User: The target is a type II toxin-antitoxin system VapC family toxin from unclassified Candidatus Naiadarchaeales, possibly one domain of it.

Target: MARPEALTFIVIDSSVAVKWFKEETNTAEALKLREGHIKGEFILAAPELLLYELSNALRYNPDFGSEDVAKAVEEVMELQLRFIPLGKDWAKNTSDIAFKKALTFYDAAYLAAAKYLNAPLYTADKKILENAKGQFVRNIADFSVSN

Starting minibinder, 75 residues: MGAMEILQILAEKLREQGLTEEEIEEFKKIFLEEKKAFMETLNPNMSKEEYKKVAEKHNELSWELVDFLVKYVKK

Predicted starting complex, target first:
């Protein structure tokens, strides 16, 4: 019997998720993340904050009206991403990351999720890439699906 | 594309990793209970007290599901 690939977590942030709905740099890599999750090659995860940040990013896209934003958010909810809820220690853990890495509390929440899951965070956010270099943070441009 | 399809795909992947059928059934139960609890939070006719209880239940099931997966998913 062939040895199966181990199932893993991958964390994403809104900078990646927005690429599913707007053609821009690295949309191809972001779509591979979405497709791999749908195929069960890995589990995409994020803090629940992702839905609000995605909604807000699309809110200010001139090509998106109210119904377009709602539909996009509903499509993401249908994907059954593993959303990491708030826990008792999240404020301390997230604040420690935000202070240490000079990031917003919102950006630090994604790092906190990745640390909890012991999983990589794929992002296109330059501030996260610059300020949080380490084993958890990867540029979306570097994503590829193994064969 | 819906929740049931993703559940079946994840269950098969977990089985391929060596989880027992009992562990798979536990996973399916938690997954479905979490989704049911989430859907209950969408009921607009709840009292404030009823909503608080359902929301707490959903949060607990969400953590139970995450912790189940962390235990069995390699990283």
């Amino acid at each position: 019997m062939a040895r199966p690939e181990a199932l893993t977590f991958i964390v994403i942030d809104s900078s990646v998720a927005v690429k599913w709905f707007k053609e821009e740099t690295n949309t191809a890599e972001a779509l591979k993340l979405r497709e791999g999750h749908i195929k069960g090659e890995f589990i995409l995860a994020a803090p629940e904050l992702l839905l609000y940040e995605l909604s807000n990013a699309l809110r200010y896209n001139p090509d998106f009206g109210s119904e377009d934003v709602a539909k996009a958010v509903e499509e993401v909810m249908e994907l059954q991403l593993r959303f990491i809820p708030l826990g008792k220690d999240w404020a301390k853990n997230t604040s420690d990351i935000a202070f240490k890495k000079a990031l917003t509390f919102y950006d630090a929440a994604y790092l906190a999720a990745a640390k909890y899951l012991n999983a990589p965070l794929y992002t296109a956010d330059k501030k996260i890439l610059e300020n949080a270099k380490g084993q958890f943070v990867r540029n979306i441009a570097d994503f590829s699906v193994s064969n | 594309m819906g929740a049931m399809e993703i559940l079946q795909i994840l269950a098969e992947k977990l089985r391929e990793q060596g989880l027992t059928e009992e562990e798979i059934e536990e996973f399916k139960k938690i997954f479905l209970e979490e989704k049911k609890a989430f859907m209950e939070t969408l009921n607009p006719n709840m009292s404030k007290e009823e909503y608080k209880k359902v929301a707490e239940k959903h949060n607990e099931l969400s953590w139970e599901l995450v912790d189940f997966l962390v235990k069995y998913v390699k990283k």

What is the site like?

Reply: All structures and outcomes here are computed, not measured. The target offers hydrophobic strand residues F9, I43 and I84, along with charged R82, loop residues L7, Q80 and P85, and helical Y116. Binder helix 1 runs from target Q80 to L7, helix 2 meets target M77 and R82, and helix 3 lies across the strands.

User: Is the A55K version a better binder than the starting design?

Reply: Yes, it's predicted to be better. Binder A55, in helix 3, has no steady target contact, whereas the long, positive lysine forms a salt bridge with target E48. That likely outweighs binder V66 losing touch with target I84. A55K is carried forward.

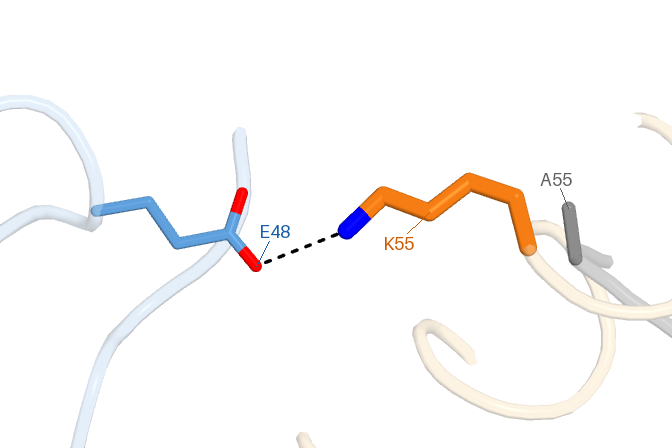
A55K beside target E48, with the old side chain gray, the new one orange and target residues blue. Throughout, dashed lines are the polar contacts of just the one model drawn; only those that persist from model to model count as bonds in the text.

User: Should K13E+K35R be considered a gain-of-binding variant?

Reply: No, a large loss is predicted. Binder K13, in helix 1, rests against target L7 and G40, while K35, in helix 2, grazes target Q80. The candidate has no reliable placement, so neither the charge reversal nor the arginine can be singled out.

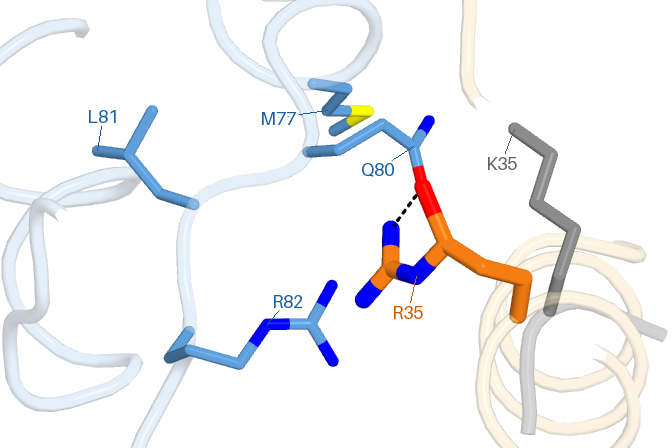
K35R with target M77, Q80, L81 and R82.

User: Say we engineer in K13V+L14T+V73G. Gain, loss, or no real change?

Reply: A large predicted loss, with no dependable pose. Binder K13 and L14 in helix 1 and V73 in the tail all touch target L7, and V73 also meets target T8 and F9. Shrinking them together probably uncovers this largely hydrophobic patch.

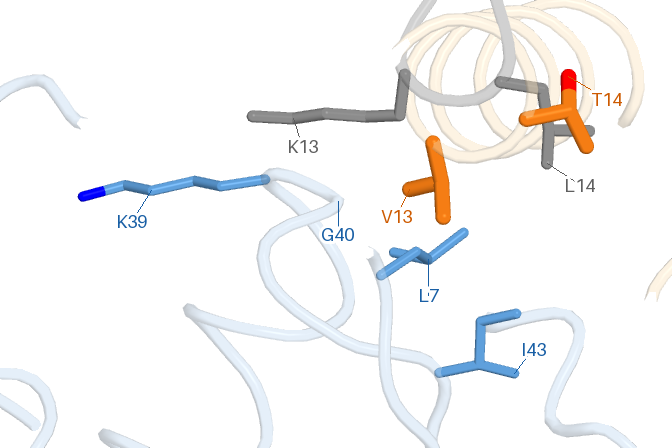
K13V and L14T laid onto the earlier design's pose, with target L7, K39, G40 and I43.

User: Is L65A better than the best design so far?

Reply: No, they're predicted to be on par, so leucine stays. Binder L65, in helix 3, leans on target R82, which alanine only brushes. Binder V66 loses R82 too, but F31 picks it up, I9 reaches target K39, and Q17 hydrogen-bonds to the target E5 backbone, perhaps compensating.

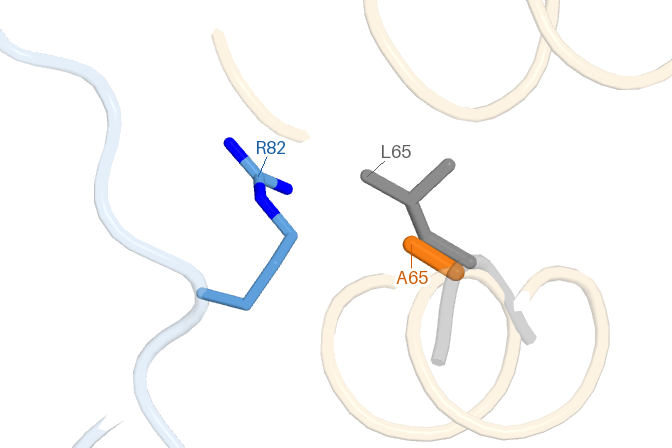
L65A beside target R82.

User: Does L69F count as a gain-of-binding mutation?

Reply: No, predicted binding falls sharply. Binder L69, in helix 3, nestles against target F9 and I43. Phenylalanine is also hydrophobic, yet the candidate can't be placed with confidence, suggesting that a rigid ring fits this spot poorly.

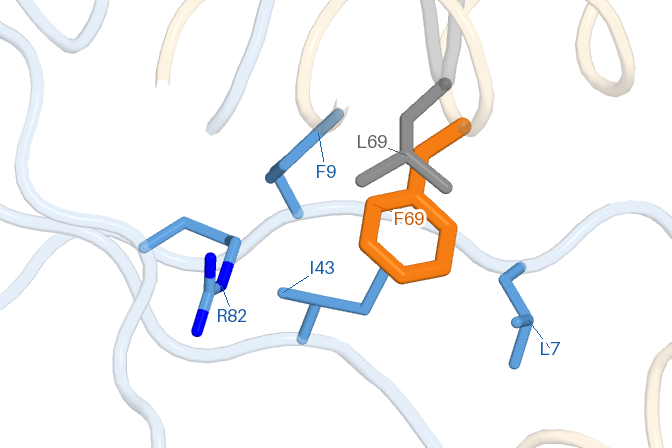
L69F among target L7, F9, I43 and R82.

User: Suppose we introduce K35Y+L69V. Gain, loss, or no real change?

Reply: A heavy loss in modelled binding, and the pose is uncertain. Binder K35 only skims target Q80, while L69 sits on target F9 and I43. Shorter valine may not reach them, though the mutations aren't separated here.

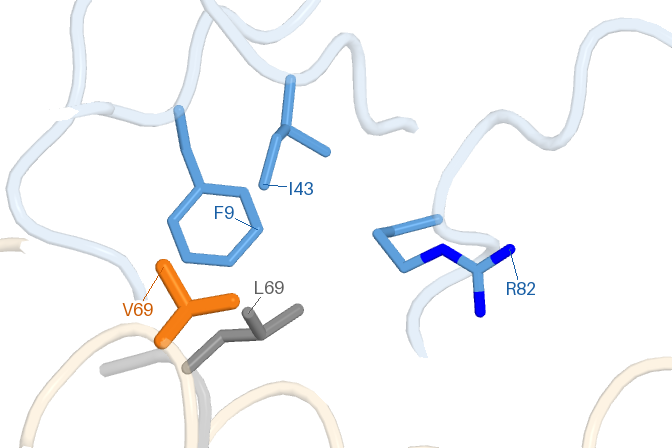
L69V with target F9, I43 and R82.

User: Is the D67L version better than the best design so far?

Reply: No, it's predicted to be a poorer binder. Binder D67, in helix 3, hydrogen-bonds to target Y116; leucine cannot, and hardly meets it. Binder V66 also loses target R82, and Q17 shifts its hydrogen bond from the backbone of target L7 to that of E5. Losing the tyrosine bond is the likeliest cause.

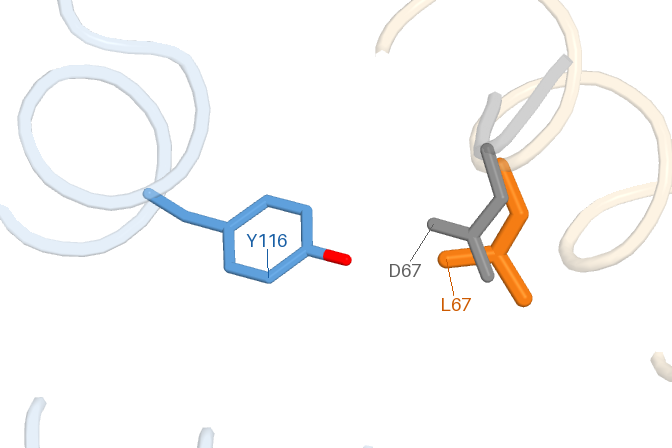
D67L beside target Y116.

User: Should L65K be considered a gain-of-binding variant?

Reply: No, it's expected to lose a great deal, and no trustworthy pose emerges. Binder L65 lies against target R82. Since alanine is tolerated there, the trouble is probably a positive charge beside arginine, more than the missing leucine.

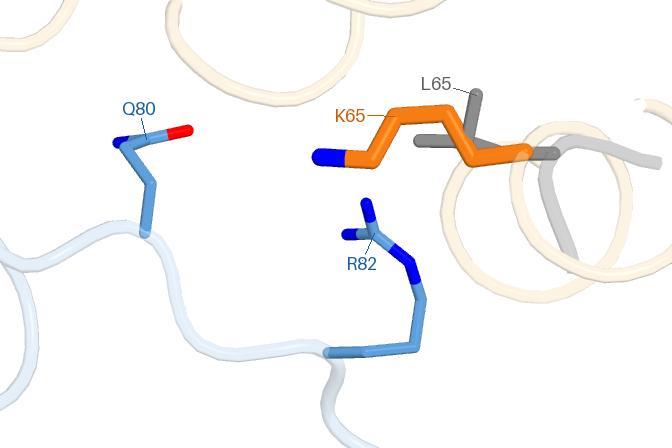
L65K with target Q80 and R82.

User: Say we build in Q17E+E34S+L69Y. Gain, loss, or no real change?

Reply: A large computed loss, without a settled pose. Binder Q17, in helix 1, hydrogen-bonds to the target L7 backbone, E34 in helix 2 forms a salt bridge with target R82, and L69 covers target F9 and I43. Serine can't keep that bridge and tyrosine may crowd the patch, but each mutation's share is unknown.

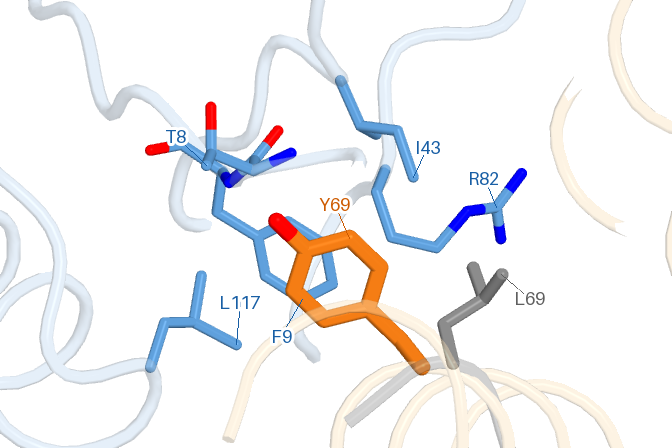
L69Y laid onto the earlier design's pose, with target T8, F9, I43, R82 and L117.

User: Does W63L+D67G bind better than the best design so far?

Reply: No, it's predicted to be far poorer, with no reliable placement. Binder W63, in helix 3, spreads over target I84, P85, W90 and Y116, and D67 bonds to that tyrosine. Leucine likely covers less, while glycine removes the bonding group and may loosen the helix.

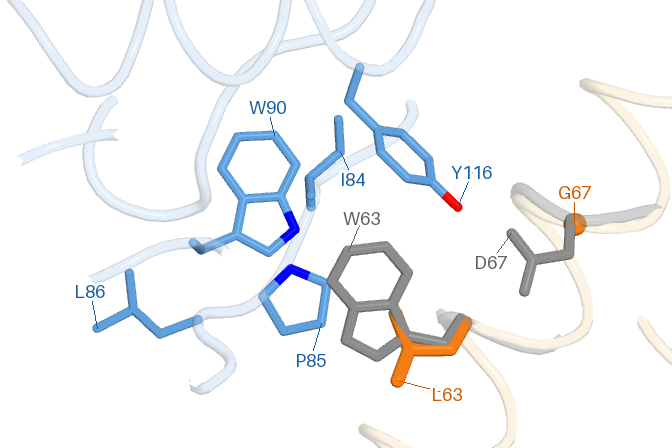
W63L+D67G laid onto the earlier design's pose, with target I84, P85, L86, W90 and Y116.

User: Is A3L+F31K+L69Y a gain-of-binding candidate?

Reply: No, modelled binding drops steeply and the pose is unresolved. Binder A3 in helix 1 and F31 in helix 2 both contact target Q80. A ring replacing binder L69 against target F9 and I43 is again suspect, though the other mutations may contribute.

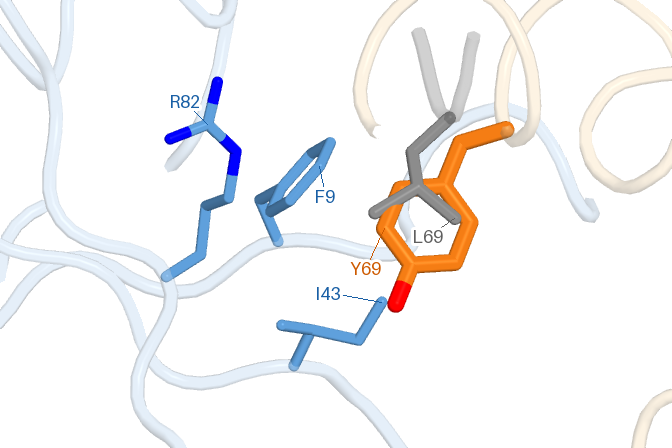
L69Y with target F9, I43 and R82.

User: Suppose we make K13N+D67L+K74M. Gain, loss, or no real change?

Reply: A large predicted loss. Binder K13 touches target L7 and G40, D67 bonds to target Y116, and tail residue K74 meets target A6 and pairs backbones with L7. D67L is unfavorable alone, but without a credible pose the contacts can't explain the further drop.

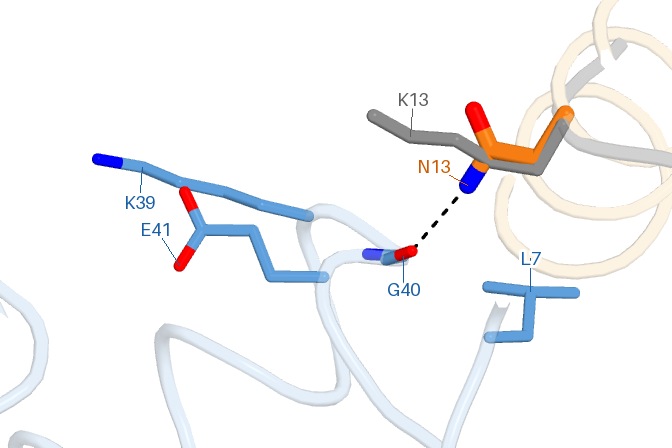
K13N with target L7, K39, G40 and E41.

User: Is the V66I+V73I version better than the best design so far?

Reply: Yes, it's predicted to be the better binder, and both mutations are kept. In helix 3, binder I66 retains valine's contacts with target R82 and Y116 and adds I84. Binder I73 touches target L7, T8 and F9 as before, while K74 loses target A6. Slightly larger hydrophobic side chains plausibly fill space better, though neither is tested alone.

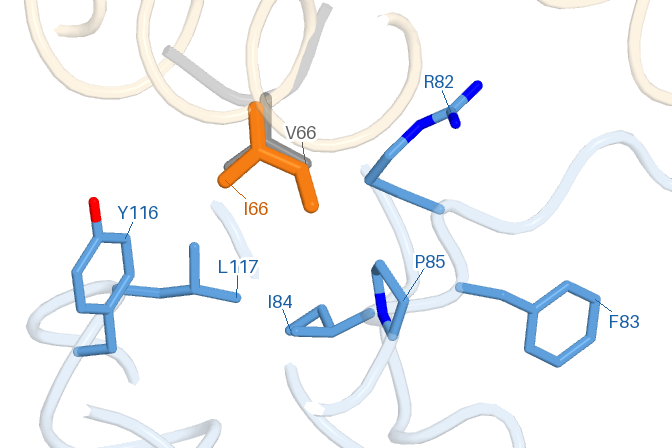
V66I with target R82, F83, I84, P85, Y116 and L117.

User: Should Q17I+F38Q+N43D be considered a gain-of-binding variant?

Reply: Yes, it gains predicted binding and becomes the best design so far. Binder I17 gives up glutamine's hydrogen bond and only grazes target E5 and L7. Binder Q38, in helix 2, meets target M77 as phenylalanine does, and loop position 43 has no steady contact either way. Binder I9 gains target K39, L69 takes over target R82 from I66, and L14 loses target L7. These contacts don't clearly explain the gain.

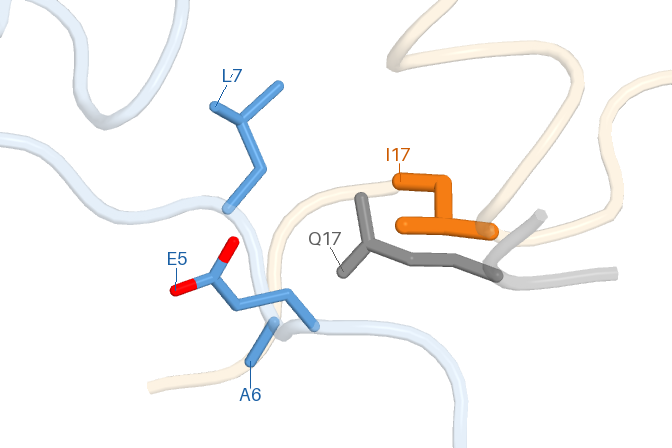
Q17I with target E5, A6 and L7.

User: Say we engineer in L10H. Gain, loss, or no real change?

Reply: A predicted gain, so L10H is carried forward. Binder L10, in helix 1, rests on target I43; histidine instead hydrogen-bonds to the target H37 backbone, which may help anchor the helix. Binder Y72 and L69 also gain target L7, through a backbone hydrogen bond and packing respectively, and I17 settles against target E5, while V70 leaves target F9.

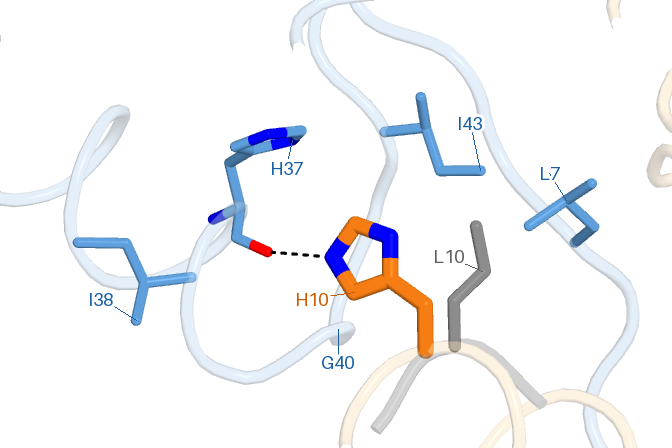
L10H with target L7, H37, I38, G40 and I43.

User: Is E34D+K35Y a better binder than the best design so far?

Reply: Yes, it's computed to be better, and both mutations stay. Binder D34 preserves the salt bridge to target R82. Binder K35 by now has a salt bridge with target E78, which tyrosine trades for a hydrogen bond plus packing against E78 and Q80. Binder M1 gains target L79, A3 pairs backbones with target E78, and Q38 hydrogen-bonds to target Q80. The pair seems to seat this end more closely, hinting that valine is the problem in K35Y+L69V, although the backgrounds differ.

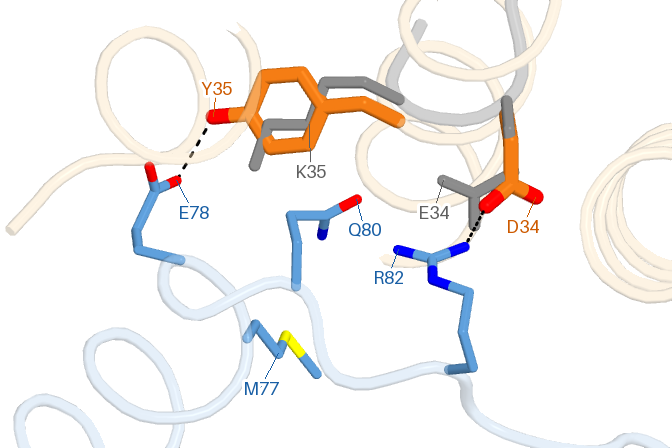
E34D+K35Y with target M77, E78, Q80 and R82.

User: Does M39K+N59A+K75R count as a gain-of-binding candidate?

Reply: No, the predicted effect is neutral, so it isn't adopted. In binder helix 2, M39 skims target M77 and E78, whereas lysine forms a salt bridge with E78. Binder position 59, in helix 3, touches target P85 either way, and R75 in the tail newly reaches target N118. Added contacts needn't help, perhaps because exposed charges are already well served by water.

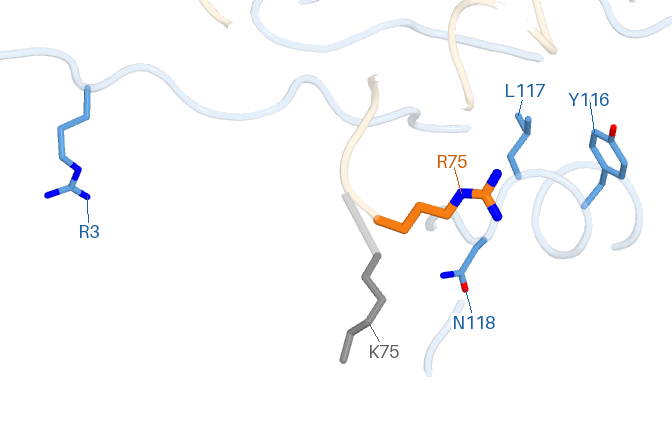
K75R with target R3, Y116, L117 and N118.

User: Which design is best overall?

Reply: The one carrying L10H+Q17I+E34D+K35Y+F38Q+N43D+A55K+V66I+V73I. It is predicted to bind far better than the start, with a confidently modelled interface.

Final design: MGAMEILQIHAEKLREIGLTEEEIEEFKKIFLEDYKAQMETLDPNMSKEEYKKVKEKHNELSWELIDFLVKYIKK

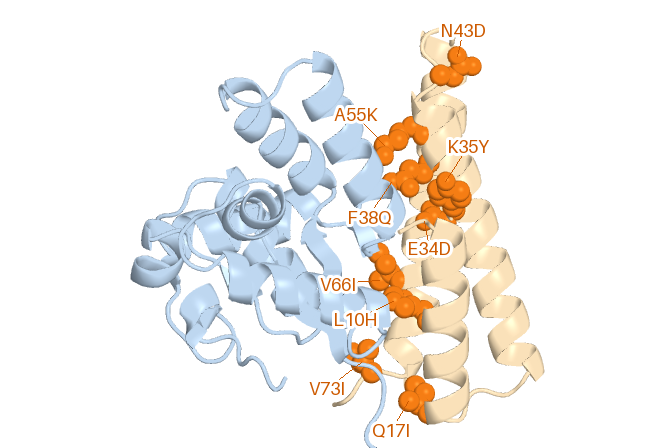
The whole final complex, with the target pale blue, the binder pale orange and side chains that differ from the start as orange spheres.

User: What does this target want from a binder?

Reply: The predictions favor a closely fitted hydrophobic center: binder L69 on target F9 and I43, W63 and I66 around target I84, and I73 on target L7 and F9. Around it they favor matched polar partners: binder K55 for target E48, an acid at 34 for target R82, D67 for target Y116, H10 for the target H37 backbone, and Y35, tested only with other mutations, for target E78.

They disfavor phenylalanine at binder position 69, lysine at 65 and leucine at 67. Every combination that replaces binder L69, K13 or W63 also fares far worse, so those residues are best preserved, though the evidence for K13 and W63 comes only from grouped mutations.